# Reading a carrier protein's surface with a nanobody

A methionine sits between a leucine and an isoleucine on a helical face of our target, a carrier domain-containing protein from Pseudomonadota. What should a nanobody place against this face?

Target: MNEREIRLILVDGLEAGAVHQVNDVSIRESFLAGTRDLTFAELEMDSLAKMELCIAIEVGTGVSLAPEELGRFAAIGEIVTMLRERLHA

Starting nanobody: EVQLVESGGGVVQPGGSLRLSCAASGSISSAIALAWYRQAPGKQRELVALILRENSAGSADSVKGRFTISRVNAKDTVYLQMNSLRPEDTALYYCYMVERVRGIIVQYWGQGTLVTVSS

Structure prediction before any mutation:
């Protein structure tokens, strides 16, 4: 699974959780291209949005994350890095 | 194949309570997620409440503090406790389950149970 596929899973998961920032085409396309990151601070996700993201990750990649584990990341791009490392194994 | 059957819907006055049940024909213990969705006439289906494999639970802002999802694995049953009901909660309520079976993602939907909150 390549990086763009991982980024698509994450942005679709954010959209499913009603994280409205990813509805902006410029933000969405910049993140998919890898030229912009999305910080958890700017996303202001509630608990339901975090759960939706974890579901999207497990459904799309098979990697299981608990929502409280998201707290170790400052940005969505760090999740991309973690997923690339786990999926290379 | 797991089948999901909802029950407990009905007509209730504003401010009232209902408890929805979702009986699964198979085990729910290994599900990635269990959820309740609702769809009012002419509106898109929306997520109401969600519970994960780790029993972490959450609800939509529109129902936060009023609706609570729970599960009883020994009964293979998911519940939605609905308190302080409002006319805008009127909808067809669906039970949802997603799991990974032999590497394949499988999603299950119930047929729905109708909740009507009439003033």
């Amino acid at each position: 699974m390549n990086e763009r596929e991982i980024r698509l899973i994450l942005v679709d998961g954010l959209e499913a959780g009603a994280v409205h920032q990813v509805n902006d085409v410029s933000i969405r396309e910049s993140f998919l291209a890898g030229t912009r990151d999305l910080t958890f601070a700017e996303l202001e996700m509630d608990s339901l949005a975090k759960m939706e993201l974890c579901i999207a990750i497990e459904v799309g990649t098979g990697v299981s994350l608990a929502p409280e584990e998201l707290g170790r990341f400052a940005a969505i791009g760090e999740i991309v890095t973690m997923l690339r490392e786990r999926l290379h194994a | 194949e797991v089948q999901l059957v909802e029950s407990g819907g009905g007509v209730v006055q504003p401010g009232g309570s209902l408890r929805l049940s979702c009986a699964a024909s198979g085990s729910i213990s290994s599900a990635i997620a269990l959820a309740w969705y609702r769809q009012a006439p002419g509106k898109q289906r929306e997520l109401v409440a969600l519970i994960l494999r780790e029993n972490s639970a959450g609800s939509a802002d529109s129902v936060k503090g009023r609706f609570t999802i729970s599960r009883v694995n020994a009964k293979d049953t998911v519940y939605l406790q609905m308190n302080s009901l409002r006319p805008e909660d009127t909808a067809l309520y669906y039970c949802y389950m997603v799991e990974r079976v032999r590497g394949i993602i499988v999603q299950y939907w119930g047929q729905g149970t109708l909740v009507t909150v009439s003033s």

Every structure and outcome here is computed rather than measured, with each design judged at its modelled interface. Numbering is sequential along each chain and follows no antibody scheme.

At the start, binder Leu50 and Leu52 rest on target Met51 and Ile55, while binder Arg53 forms a salt bridge with target Glu58. Each mutant makes one replacement in the template, the best nanobody so far.

## Mutant 1: Gly58 to Leu

Problem: Binder Gly58, in CDR2, only grazes target Leu48 and Met51. What does a leucine do here?

Solution: It is predicted to be very harmful, and no reliable pose emerges. Although both neighbours are hydrophobic, there may be too little room for a branched nonpolar group.

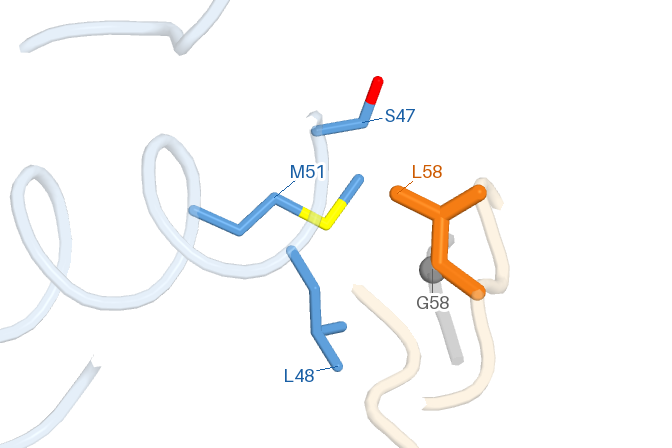
Gly58 to Leu near target Ser47, Leu48 and Met51, with the old side chain gray, the new one orange and target residues blue. Dashes in these pictures mark polar contacts in a single prediction; the discussion ignores those that don't recur across predictions.

## Mutant 2: Arg100 to Tyr

Problem: Binder Arg100, in CDR3, lightly touches target Glu58 and Gly62. How does tyrosine compare?

Solution: The prediction is harmful, with the nanobody's placement uncertain. A flexible, positive side chain probably suits the nearby glutamate better than a neutral ring.

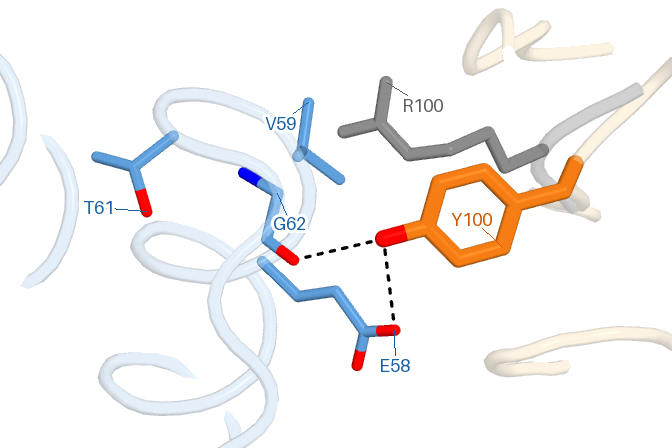
Arg100 to Tyr beside target Glu58, Val59, Thr61 and Gly62.

## Mutant 3: Gly58 to Trp

Problem: What happens if binder Gly58, at the edge of target Leu48 and Met51, becomes tryptophan?

Solution: This replacement is predicted to be very harmful. The model finds no convincing pose, plausibly because the large indole crowds the target.

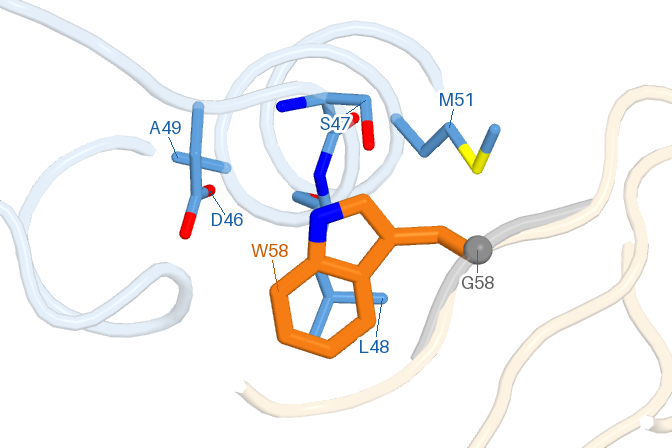
Gly58 to Trp, laid onto the template's pose, near target Asp46, Ser47, Leu48 and Met51.

## Mutant 4: Ala57 to Thr

Problem: Binder Ala57, in CDR2, brushes target Met51. What follows from changing it to threonine?

Solution: The change is predicted to be harmless but brings no gain, so the template stays. Threonine brushes Met51 just as lightly, suggesting a peripheral position.

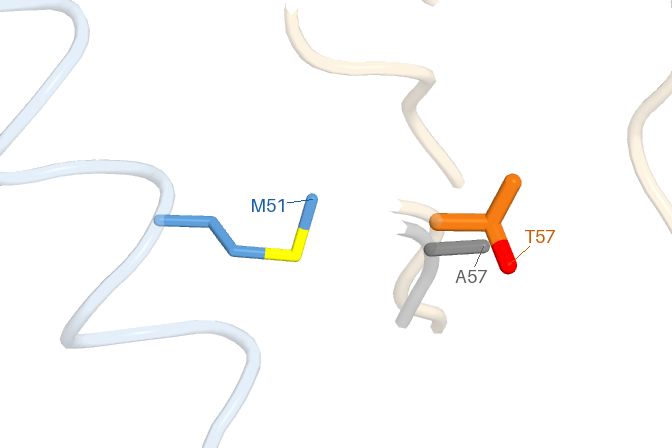
Ala57 to Thr beside target Met51.

## Mutant 5: Ile105 to Leu

Problem: Binder Ile105, in CDR3, rests against target Val59. How does its isomer leucine fare?

Solution: Leucine is predicted to be harmful and leaves the pose in doubt. Isoleucine branches closer to the backbone, which may help hold the loop in shape.

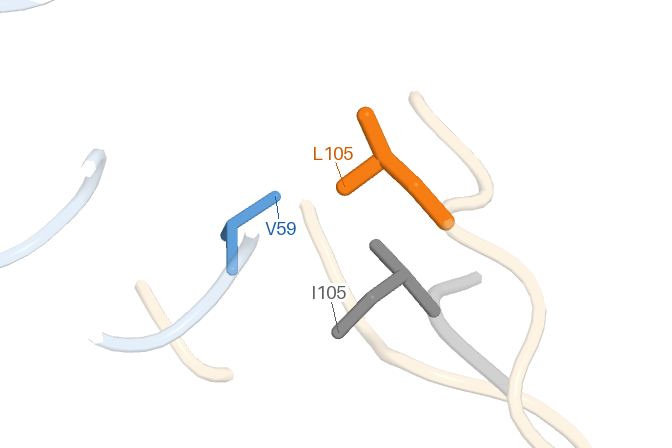
Ile105 to Leu beside target Val59.

## Mutant 6: Gly58 to Tyr

Problem: Binder Gly58 still makes only faint contact with target Leu48 and Met51. What about tyrosine?

Solution: The predicted effect is harmful, though less so than with leucine or tryptophan. Again there is no dependable pose. Crowding may contribute, but size alone cannot explain that order.

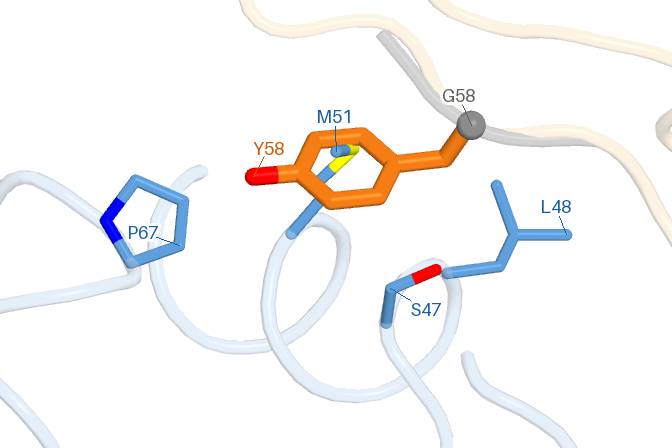
Gly58 to Tyr, laid onto the template's pose, near target Ser47, Leu48, Met51 and Pro67.

## Mutant 7: Gly58 to Asp

Problem: What does aspartate do in place of binder Gly58, which skims target Leu48 and Met51?

Solution: Aspartate is predicted to be helpful, and this mutant becomes the template. Asp58 hydrogen-bonds to target Ser47, and binder Gln107 gains contact with target Val59. Ser47 lies at the start of a helix, where a negative charge is often welcome, so a short carboxylate may fit both the space and the chemistry.

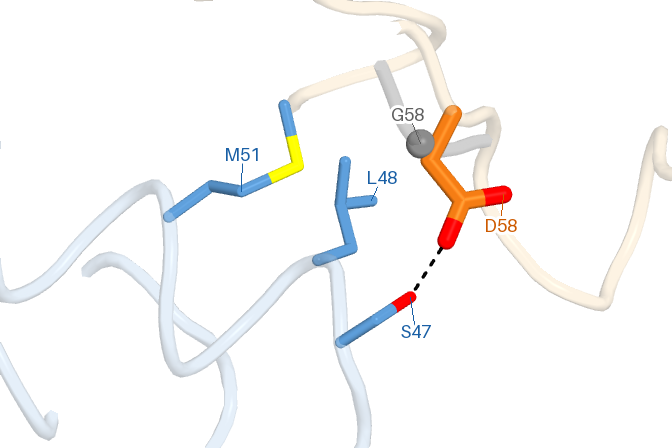
Gly58 to Asp near target Ser47, Leu48 and Met51.

## Mutant 8: Ile105 to Leu

Problem: With Asp58 in the template, binder Ile105 still leans on target Val59. What does leucine do now?

Solution: It is predicted to be harmful. Leu105 reaches target Glu58 as well as Val59, and binder Val98 also settles against Val59, but binder Arg100 loses its hydrogen bond to the backbone of target Gly62. The extra packing may come with a less favorable CDR3 arrangement.

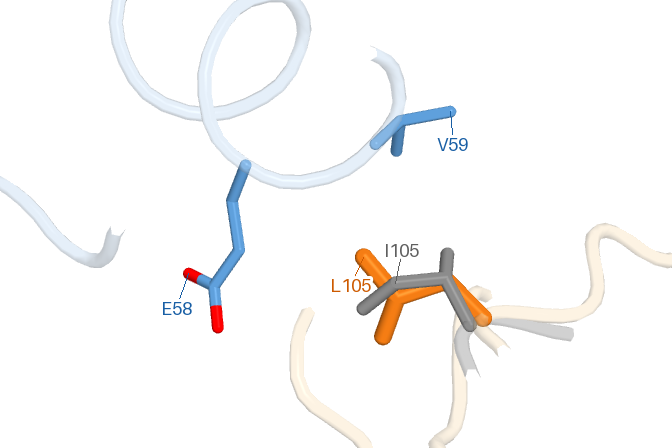
Ile105 to Leu beside target Glu58 and Val59.

## Mutant 9: Ile32 to Tyr

Problem: Binder Ile32, in CDR1, lies against target Glu58. What changes with tyrosine there?

Solution: The mutant is predicted to be harmful. Tyr32 keeps that contact, but binder Arg53 loses its salt bridge to the same glutamate. The ring may get in the way of the charge pair.

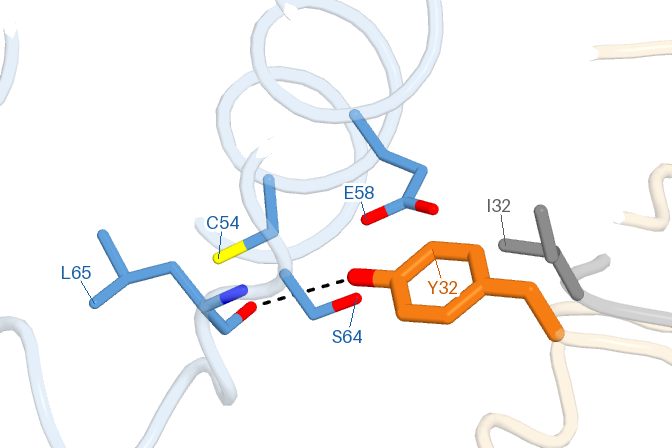
Ile32 to Tyr among target Cys54, Glu58, Ser64 and Leu65.

## Mutant 10: Glu54 to Ser

Problem: Binder Glu54, in CDR2, has no lasting contact with the target. What is the effect of serine?

Solution: The prediction is helpful, so Ser54 joins the template. It sits against target Ala66, while binder Ser56 gains contact with target Pro67, and binder Ile32 with target Ile55 and Val59.

There are losses too. Binder Arg53 gives up a hydrogen bond to target Ser64, and binder Arg100 loses both a salt bridge to target Glu58 and its bond to the Gly62 backbone. A small, neutral residue probably lets the loop settle closer to this acidic target, outweighing those losses.

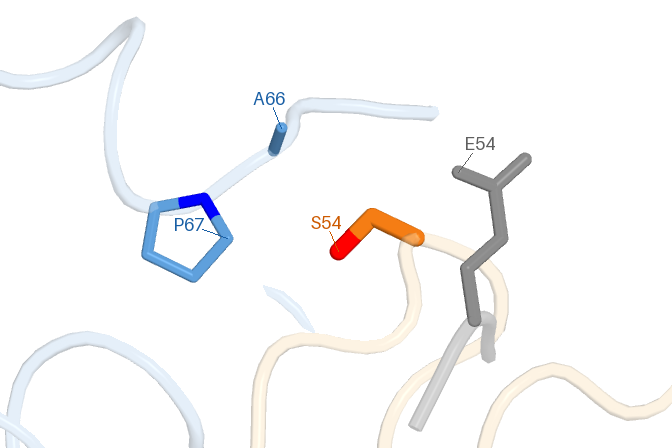
Glu54 to Ser beside target Ala66 and Pro67.

## Mutant 11: Val98 to Leu

Problem: Binder Val98, in CDR3, just reaches target Val59. How does the longer leucine behave?

Solution: Leucine is predicted to be helpful and is carried forward. It lightly touches target Ile55 and Val59, while binder Arg100 stops resting on target Gly62. The added carbon may fill a hydrophobic gap, but such faint contacts do not fully explain the gain.

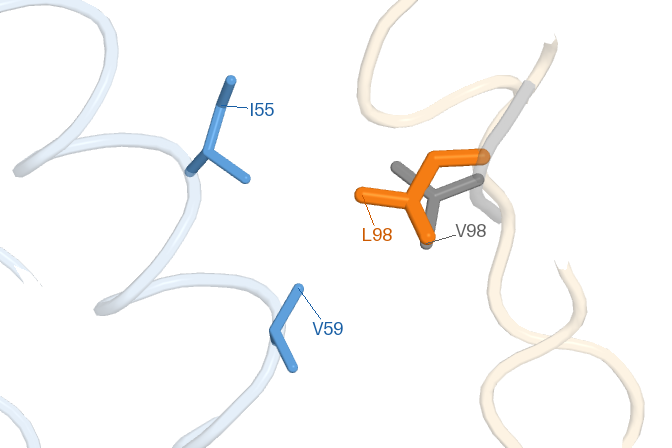
Val98 to Leu near target Ile55 and Val59.

## Mutant 12: Ile105 to Leu

Problem: The template now includes Ser54 and Leu98, with binder Ile105 against target Val59. How does leucine fare in this setting?

Solution: Once more the predicted result is harmful. Leu105 also rests on Val59, so the contacts offer no explanation. The consistent result across templates suggests that isoleucine's shape matters.

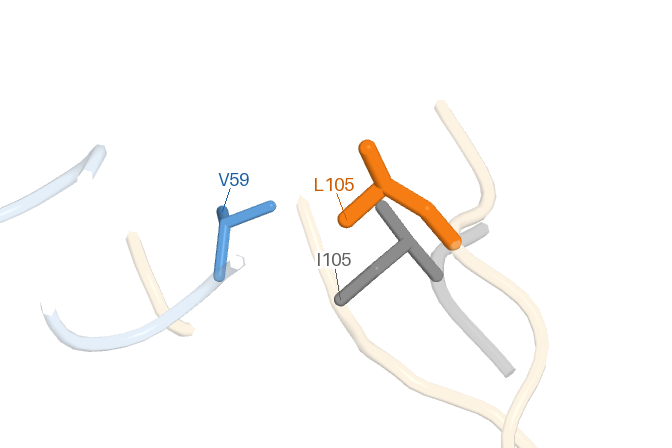
Ile105 to Leu next to target Val59.

## Mutant 13: Leu50 to Val

Problem: Binder Leu50, in CDR2, spans target Leu48, Met51 and Ile55. What happens when it is shortened to valine?

Solution: Shortening it is predicted to be harmful. Val50 keeps only Met51, so reach seems to matter. Binder Asp61 is no longer close to the like-charged target Asp46, but any relief apparently fails to repay the lost packing.

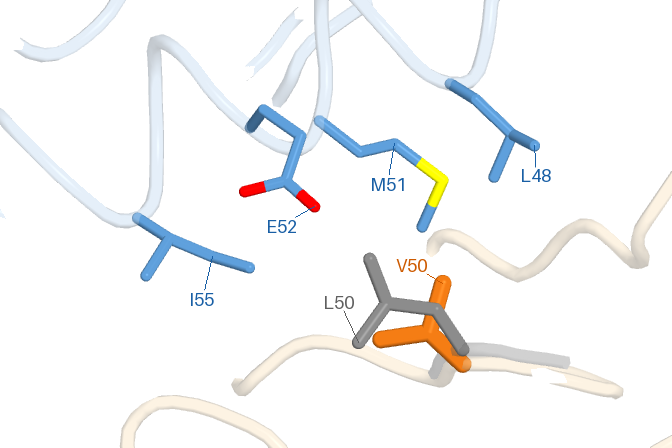
Leu50 to Val among target Leu48, Met51, Glu52 and Ile55.

## Mutant 14: Ser56 to Leu

Problem: Binder Ser56, in CDR2, touches target Pro67 and hydrogen-bonds to target Glu68. What does leucine make of this spot?

Solution: This replacement is predicted to be harmful. Leu56 contacts target Met51 and Pro67, but the Glu68 bond disappears and binder Ser54 leaves target Ala66. A small hydroxyl probably serves better here than added hydrophobic bulk.

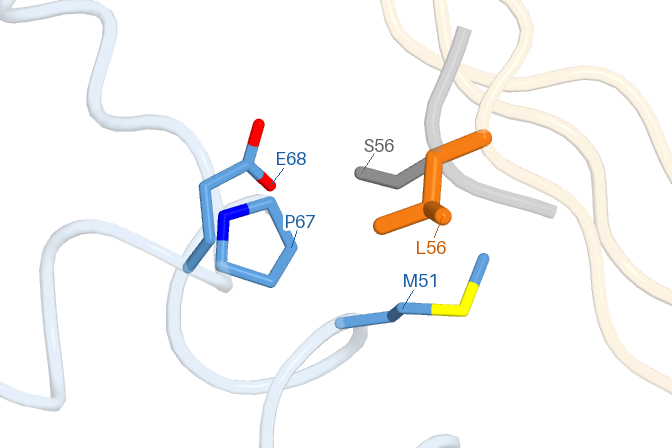
Ser56 to Leu near target Met51, Pro67 and Glu68.

## Mutant 15: Arg53 to Tyr

Problem: Binder Arg53, in CDR2, forms a salt bridge with target Glu58. How does the design respond to tyrosine?

Solution: The predicted effect is very harmful. Tyr53 finds no steady partner, and binder Ile32 loses contact with target Ile55. The charge pair likely anchors this side of the interface.

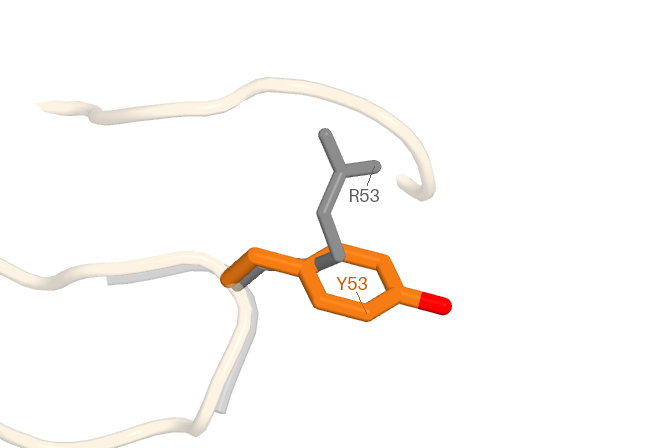
Arg53 to Tyr, with the template laid onto the mutant's pose and no target residue near enough to draw.

## Mutant 16: Asp58 to His

Problem: Binder Asp58 hydrogen-bonds to target Ser47 and nestles against Ser47 and Leu48. What does histidine do instead?

Solution: Histidine is predicted to be very harmful. It keeps a hydrogen bond to Ser47 and contacts target Leu48 and Met51, while binder Ser54 loses target Ala66. The bond alone is apparently insufficient, and aspartate's charge or compactness probably matters too.

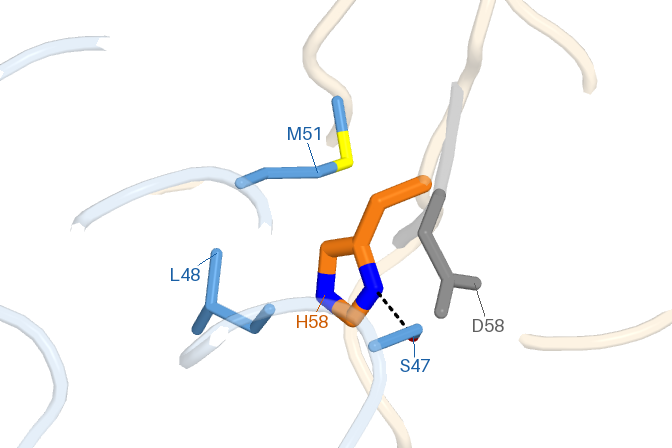
Asp58 to His near target Ser47, Leu48 and Met51.

## Mutant 17: Asp58 to Tyr

Problem: What follows if binder Asp58, bonded to target Ser47 and touching Leu48, becomes tyrosine?

Solution: Tyrosine is predicted to be harmful. It lies against target Leu48 and Met51 without the Ser47 bond. Binder Leu50 loses Leu48, and binder Asp61 is no longer near target Asp46. The ring may push this edge of the nanobody out of place.

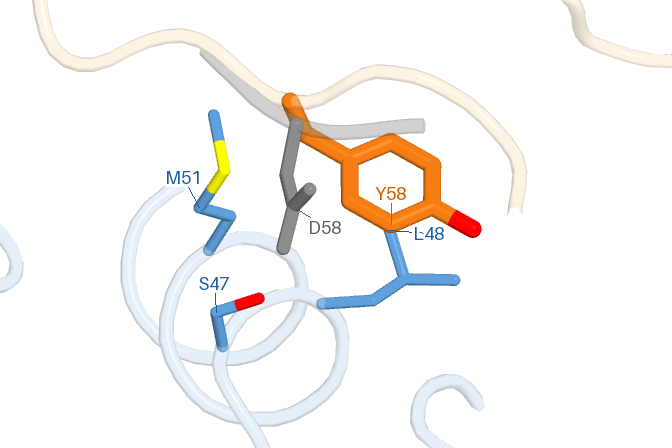
Asp58 to Tyr near target Ser47, Leu48 and Met51.

## The resulting design

The best design is mutant 11, which combines Gly58 to Asp, Glu54 to Ser and Val98 to Leu. It is predicted to be far better than the starting nanobody, and its interface is modelled with confidence.

Final nanobody: EVQLVESGGGVVQPGGSLRLSCAASGSISSAIALAWYRQAPGKQRELVALILRSNSADSADSVKGRFTISRVNAKDTVYLQMNSLRPEDTALYYCYMLERVRGIIVQYWGQGTLVTVSS

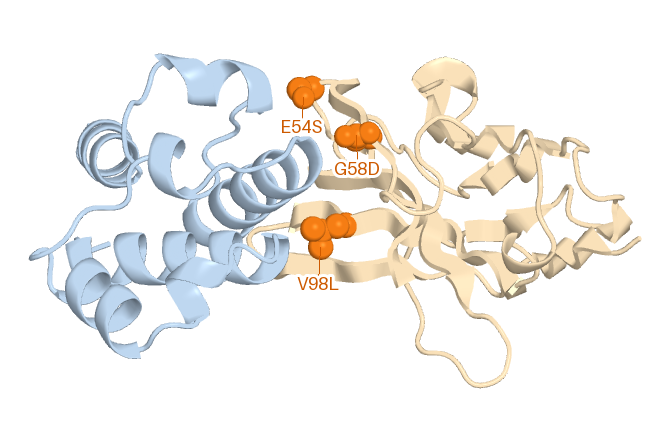
The final complex, with the target pale blue, the binder pale orange and side chains that differ from the start as orange spheres.

## What this target wants

The predictions favor aliphatic side chains over target Leu48, Met51, Ile55 and Val59. Binder Ile32, Ala33, Leu47, Leu50, Leu52 and Ile105 cover this strip, with Leu98 at its edge. Shape counts: leucine is preferred to valine at binder positions 50 and 98, and isoleucine to leucine at 105.

Around the strip, they favor specific polar partners. Binder Arg53 pairs with target Glu58, and binder Arg100 hydrogen-bonds to the backbone of target Glu58 and Val59. A short acid at binder position 58 meets target Ser47, while small serines at 54 and 56 fit against target Ala66, Pro67 and Glu68.

The predictions argue against tyrosine at binder positions 32, 53 and 100, leucine at 56, and leucine or any of the tested rings at 58. On this surface, extra hydrophobic contact is not expected to pay when it costs a well-placed polar interaction.